The target is a DUF4242 domain-containing protein from Mycobacteriaceae.

Target sequence: MDVGVPCYLVEWYRPALSAEAVAKTAARLRASAETLSANGIAVRLLTLLSVPADEVVFGVFTADSAAQVTRTCEGAQMPAQRVTAATDVEFCGP

Starting minibinder: SNSADFISIDIVIDPDDSEDEIKRKVKEELEDVLDDTPDNEEPALVIFVETDGSDSGDPLREIIRIILRVLREFLRRLLRRERD

Structure prediction before any mutation:
């Protein structure tokens, strides 16, 4: 388990969402990831972080590539505004 | 039919919180989630981070990195529980 897990951080900048809207967004992203996974494309939503005061939502995914994360977000009607590979020490820790 | 079971946690970040205080807050919330989660299930999380809106750009991303580092440690614990 020492090999880094491919993780990606997605950012969406948008006006603050209600807690209900964030939960619905997470559910849509998860369903999109599950659909792609059922078709053999390994992608999974780990968590969604909402920072309403800063009008930003972060999404954390495992996937084989940024392209697969982008596809997942588009399938959920949430086109990613920034996708950053997160394979540094924060995600590949001891 | 509430099939989308996401566990919500709220983390309040004060302007004078140290990195250690942020980690402590995150750990406390995650331990509560793990205590309420069956051993054979992986929790799906939504995290609400409350700030005063004075953070922007790199300072905010640093706070998010701290939260994600703690979260990753706890997710690794959860995955190890499956390997029993």
């Amino acid at each position: 388990m020492d090999v880094g897990v491919p993780c990606y951080l997605v950012e969406w900048y948008r006006p603050a969402l209600s807690a209900e809207a964030v939960a619905k967004t997470a559910a849509r992203l998860r369903a999109s990831a599950e659909t792609l996974s059922a078709n053999g494309i390994a992608v999974r939503l780990l968590t969604l972080l909402s920072v309403p005061a800063d009008e930003v939502v972060f999404g954390v995914f495992t996937a084989d590539s940024a392209a697969q994360v982008t596809r997942t977000c588009e399938g959920a009607q949430m086109p990613a505004q920034r996708v950053t590979a997160a394979t540094d020490v924060e995600f590949c820790g001891p | 039919s509430n099939s989308a079971d996401f566990i919500s946690i709220d983390i309040v970040i004060d302007p004078d919180d140290s990195e250690d205080e942020i980690k402590r807050k995150v750990k406390e919330e995650l331990e509560d989630v793990l205590d309420d989660t069956p051993d054979n299930e992986e929790p799906a999380l939504v995290i609400f981070v409350e700030t005063d809106g004075s953070d922007s750009g790199d300072p905010l991303r640093e706070i998010i990195r701290i939260i994600l580092r703690v979260l990753r440690e706890f997710l690794r614990r959860l995955l190890r529980r499956e390997r029993d």

All structures and binding changes described here are computed predictions, and none has been confirmed by measurement.

What happens when I47F puts an aromatic ring on the binder's second strand?

Result: Computed binding goes up. Like Ile47, Phe47 makes backbone hydrogen bonds to the target's Leu48 and Ser50 and rests against Leu49. The differences lie nearby: the binder's Ile64 and Ile67 now reach target Leu49 and its Arg61 reaches Phe58, although its Val49 leaves Val51. The larger ring probably helps strand and helix pack together on this hydrophobic surface. This design becomes the template, the best so far and the base for further changes.

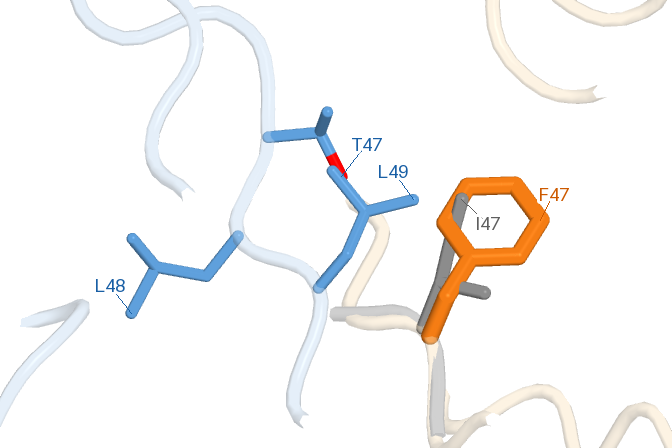
I47F beside target Thr47, Leu48 and Leu49, with the old side chain gray, the new one orange and target residues blue. Throughout, dashed lines are the polar contacts of just the one model drawn; only those that persist from model to model count as bonds in the text.

What comes of shortening two side chains with E42D and I64V?

Result: Predicted affinity falls, so the template stays. In a binder loop, Asp42 keeps the salt bridge to target Arg44. On the second helix, Val64 still meets target Leu49 and Phe58. Shorter side chains may fit these partners less snugly, but the contacts show no clear cause.

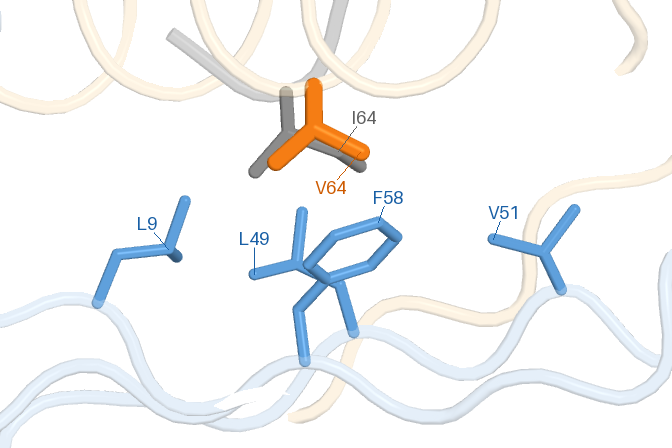
I64V with target Leu9, Leu49, Val51 and Phe58.

How does the second helix respond to I64H and R69K?

Result: The calculation strongly disfavors the pair, and neither is kept. No reliable pose emerges, so the new contacts are unknown. The binder's Arg69 had no stable partner, whereas Ile64 lay against target Leu49 and Phe58. A polar histidine on that greasy patch is the likelier culprit, though this step cannot separate the two.

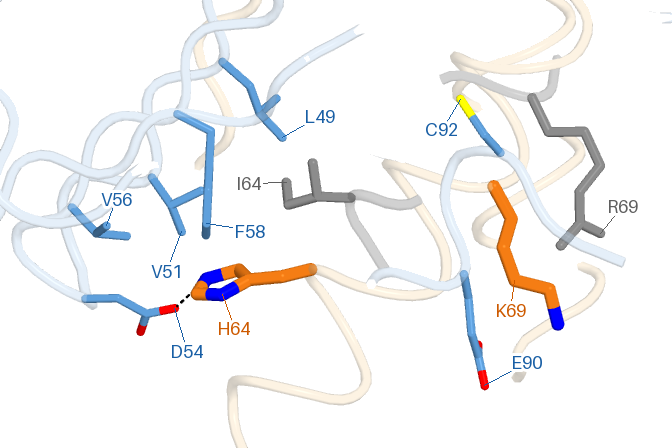
I64H and R69K, with target residues including Leu49, Phe58, Glu90 and Cys92.

What about L60Q and I64L, one helical turn apart?

Result: Computed binding drops sharply, and both are discarded. Leu64 retains the target's Leu49 and Phe58. Leu60 touched target Val51, Asp54 and Phe58, but Gln60 holds only Asp54, and the hydrogen bond from binder Thr51 to Asp54 also goes. A polar amide seems a poor substitute beside two hydrophobic residues, although Leu64 may share the blame.

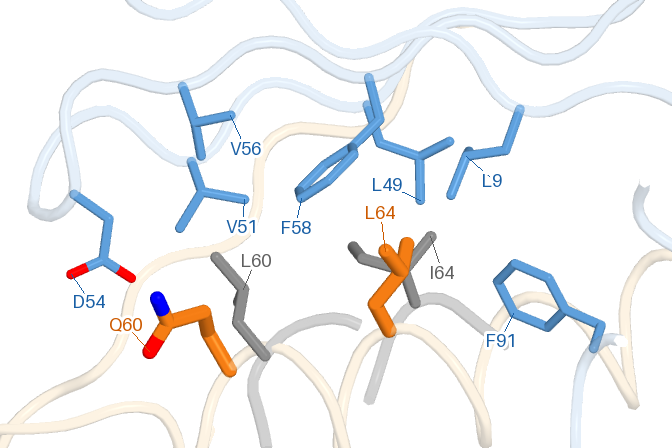
L60Q and I64L, with target residues including Leu49, Val51, Asp54 and Phe58.

Where do F47L and L79N take the design?

Result: They are predicted to weaken binding and are not adopted. Binder position 79, previously without a lasting contact, merely grazes target Met1 as asparagine. Leu47 preserves the strand pairing and its contact with target Leu49. However, the three contacts that arrived with Phe47, from binder Arg61, Ile64 and Ile67, all vanish, suggesting that the ring supports its neighbors.

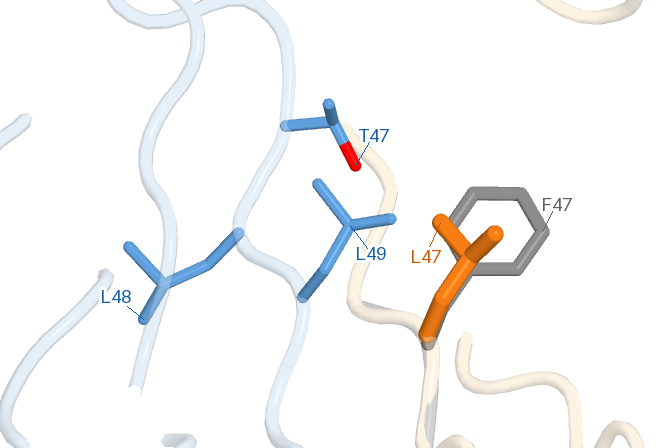
F47L beside target Thr47, Leu48 and Leu49.

What does removing a methyl group from the second strand, A44G, do?

Result: Predicted affinity is essentially unchanged, and the template keeps alanine. The binder's Ala44 only brushed target Arg30, and glycine has no regular partner. The salt bridge from binder Glu42 to target Arg44 disappears too, so that bridge may contribute little in itself.

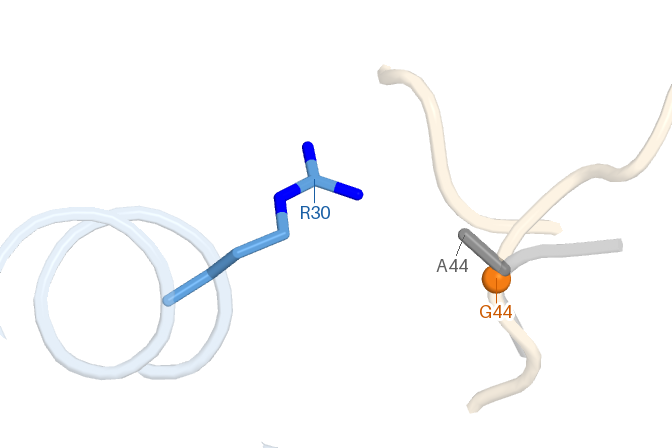
A44G near target Arg30.

How does R72L, a hydrophobic swap on the second helix, fare?

Result: It is predicted to destabilize the complex greatly, so arginine stays. Leu72 still touches target Phe91, but the binder shifts its pose. Some contacts form, including binder Leu68 with target Leu9, while binder Thr51, Leu60 and Arg61 lose links to Asp54, Phe58 and Glu11, respectively. Arginine's length and polar tip may help seat the helix.

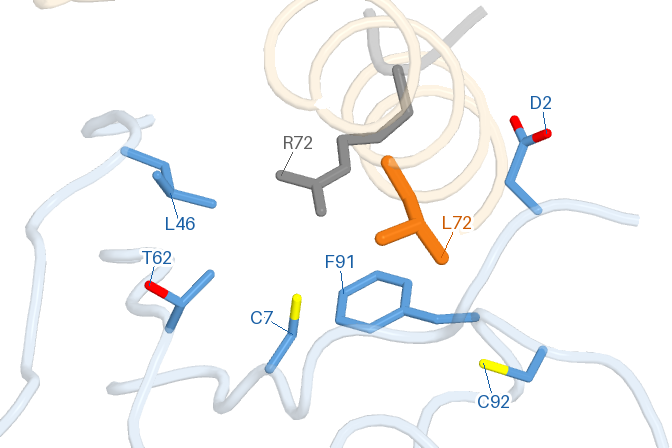
R72L, with target residues including Leu46, Phe91 and Cys92.

What follows from the two aromatic changes F6W and R61Y?

Result: Computed binding holds about level, leaving the template as it is. In the binder's opening loop, Trp6 keeps the target's Ala26 and Arg30 and trades Ala27 for Leu45. Tyr61 replaces a salt bridge to target Glu11 with a hydrogen bond. It gives up Tyr13 and Phe58, but also removes a positive charge near target Arg82. Gains and losses may cancel, within or between the two sites.

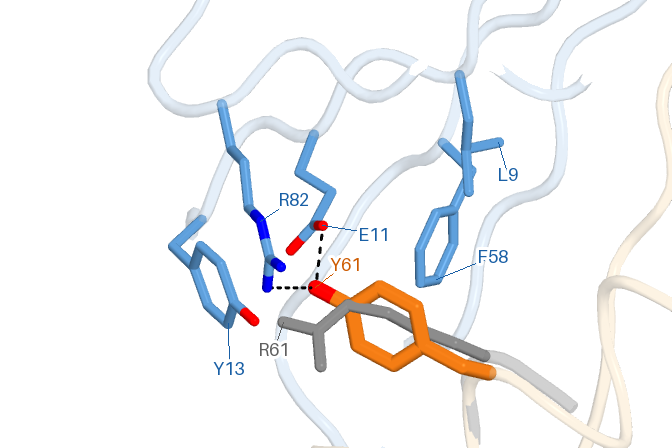
R61Y with target Leu9, Glu11, Tyr13, Phe58 and Arg82.

What if F6K and F48L replace two of the binder's phenylalanines?

Result: The calculation disfavors this step, and both rings remain. Phe6 lay across the target's Ala26, Ala27 and Arg30, whereas Lys6 loses that packing and brings a like charge near Arg30. Of Phe48's target partners, Ala19, Val22 and Ser50, Leu48 retains only Val22. Both changes reduce coverage of the target's helix, so either could be responsible.

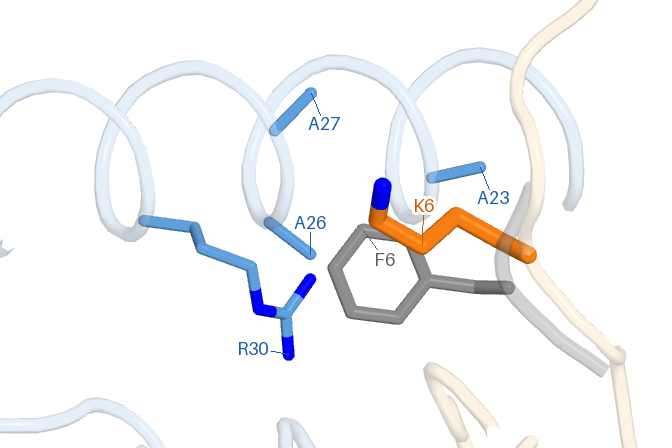
F6K facing target Ala23, Ala26, Ala27 and Arg30.

What is the effect of L60M, which keeps the position hydrophobic?

Result: Predicted affinity falls steeply, and the change is dropped. Met60 still reaches target Val51 and Phe58 but leaves Asp54. As with Gln60, binder Thr51 loses its hydrogen bond to Asp54 and binder Arg61 loses Phe58. Both replacements are unbranched and flexible, which suggests that leucine's shape matters as well as its hydrophobicity.

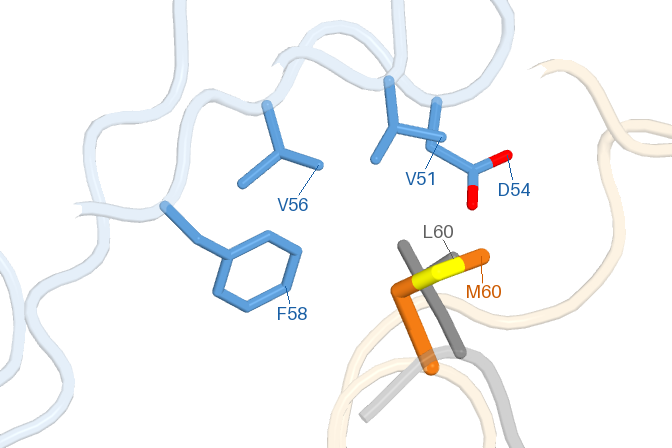
L60M with target Val51, Asp54, Val56 and Phe58.

Does E73S, further along the second helix, make a difference?

Result: Computed binding goes down, so Glu73 stays. Neither residue holds a steady contact with the target. Elsewhere, binder Leu45 gains a backbone hydrogen bond to target Leu48, and binder Arg61 loses Phe58. The contacts offer no direct explanation, though serine's lower helix propensity could play a part.

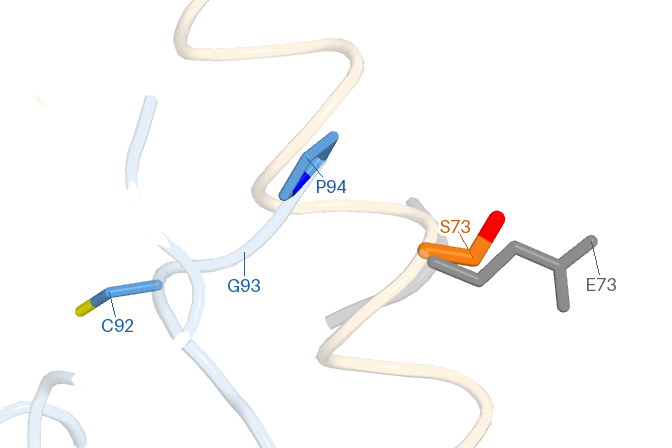
E73S with target Cys92, Gly93 and Pro94.

What happens when D16G removes one side chain and G57R adds another?

Result: The pair is predicted to strengthen binding, and both enter the template. Binder loop position 16 stays out of contact. Gly57, early in the second helix, also had no partner, but Arg57 leans on target Tyr13 and hydrogen bonds to the backbone of Asp54. These additions plausibly outweigh binder Leu68 losing target Leu49, although neither change is tested alone.

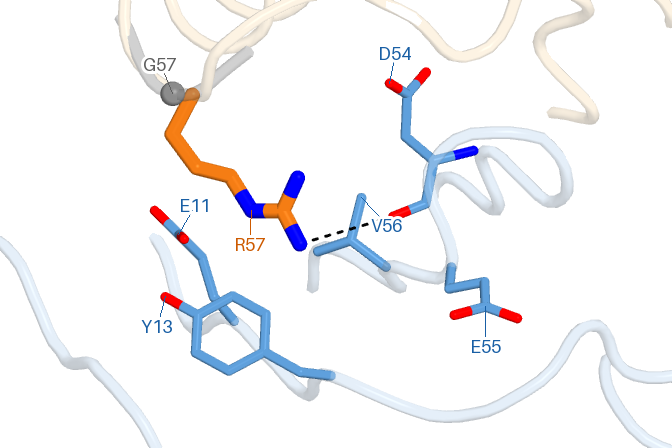
G57R with target Glu11, Tyr13, Asp54, Glu55 and Val56.

How about S3F, near the binder's N-terminus?

Result: The calculation shows no real preference, and serine is retained. Ser3 had no consistent contact, while Phe3 settles against target Ala23. Touching such a small side chain from a probably flexible terminus may bury too little surface to matter.

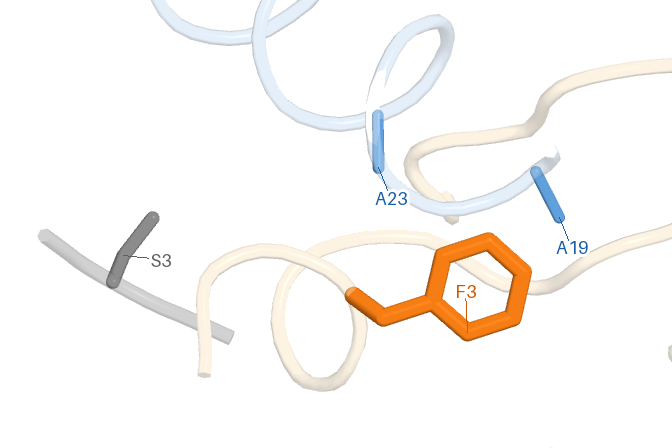
S3F near target Ala19 and Ala23, with the old binder overlaid on the new pose.

What do E42D and F47L do in combination?

Result: Computed binding falls a long way, and the template stands. Asp42 keeps the bridge to target Arg44 and adds a backbone hydrogen bond to Arg30. Leu47 maintains the strand pairing, but binder Arg61 loses its packing against target Phe58 and Arg82. The Phe58 loss echoes the earlier Leu47 design, yet several contacts also form elsewhere, so the size of the drop is hard to explain.

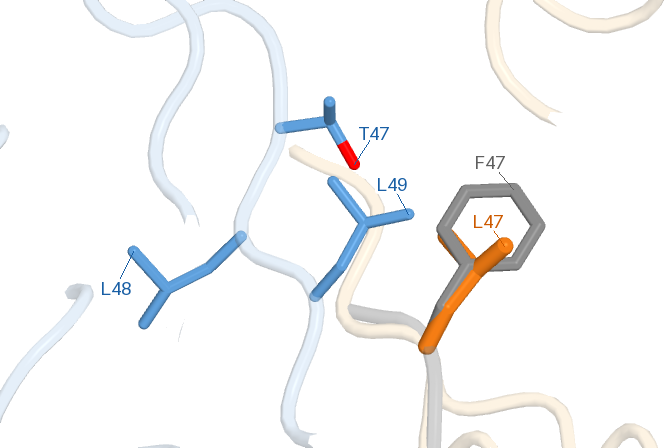
F47L with the target's Thr47, Leu48 and Leu49.

How does the interface take the charge reversal E42K?

Result: It is predicted to weaken binding severely and is set aside. Glu42's salt bridge gives way to a lysine close to the equally positive target Arg44. Since losing the bridge with A44G made little difference, repulsion is the more likely cost.

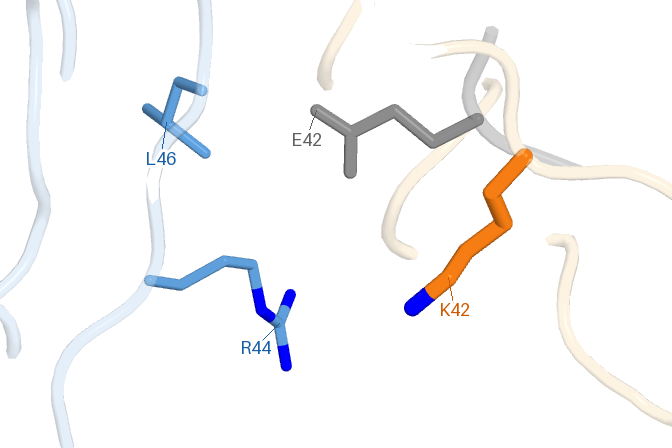
E42K with target Arg44 and Leu46.

What comes of the two loop changes D5R and E42D?

Result: Predicted affinity declines, and neither is carried forward. Binder position 5 has no stable partner before or after. Here Asp42 fails to hold target Arg44, and binder Phe6 loses Arg30. Added positive charge may be unwelcome on the side facing those two arginines, but the changes' separate effects are unknown.

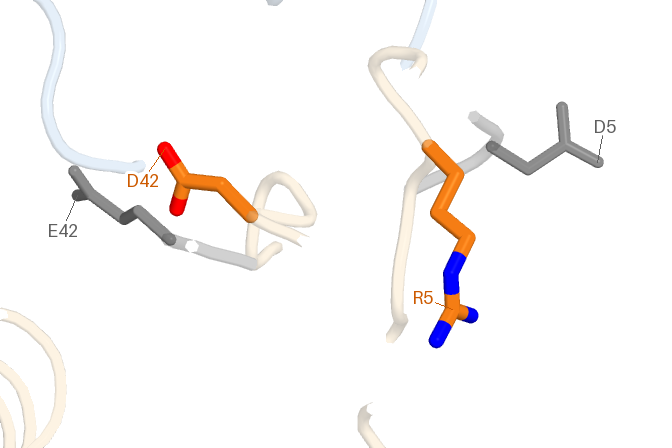
D5R and E42D, with the old binder overlaid on the new pose and no target residue near enough to draw.

How do E42D and I64V behave now that the template carries Gly16 and Arg57?

Result: The pair is strongly disfavored by the calculation, so the template is unchanged. Asp42 and Val64 again keep their target partners. This time, binder Arg57 and Arg72 lose hydrogen bonds to the backbones of target Asp54 and Glu90, and binder Leu60 leaves Val51. Small trims may loosen the seating of the whole helix.

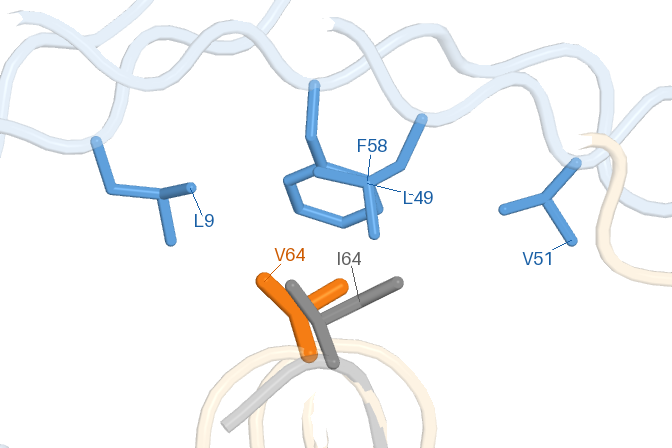
I64V beside the target's Leu9, Leu49, Val51 and Phe58.

The best design carries I47F, D16G and G57R, and has a confidently modelled interface and better predicted binding than the start: SNSADFISIDIVIDPGDSEDEIKRKVKEELEDVLDDTPDNEEPALVFFVETDGSDSRDPLREIIRIILRVLREFLRRLLRRERD

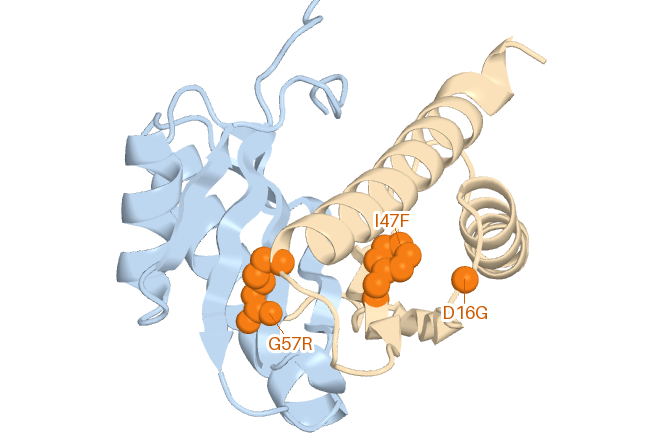
The final complex, with the target pale blue, the binder pale orange and the side chains that differ from the start as orange spheres.

So what does this target want? The predictions favor a binder strand, here residues 45 to 49, hydrogen bonded along the target's Thr47 to Ser50, with a helix covering the hydrophobic surface alongside. Phenylalanine is preferred at binder position 47, over target Leu49. On the helix, the favored residues are leucine at 60 and isoleucine at 64, against target Val51, Leu49 and Phe58, though the changes at 64 never came alone. Binder Ile67, Leu68 and Leu71 extend this packing but were not varied.

Around that core, the calculations favor arginine at binder position 72, beside target Glu90 and Phe91, and probably at 57, beside Tyr13 and Asp54. Rings at binder positions 6 and 48 appear to suit the target's helix, and glutamate is the best-supported choice at 42, opposite Arg44. Positions 3 and 44 tolerate the changes tried, and 61 accepts tyrosine when paired with Trp6.

The predictions argue against positive charge facing target Arg44, and probably Arg30, and against polar, shorter or more flexible side chains in the hydrophobic core. They also caution against swapping binder Arg72 for leucine or Glu73 for serine: keeping a residue's direct contacts, or having none to lose, does not make a change harmless.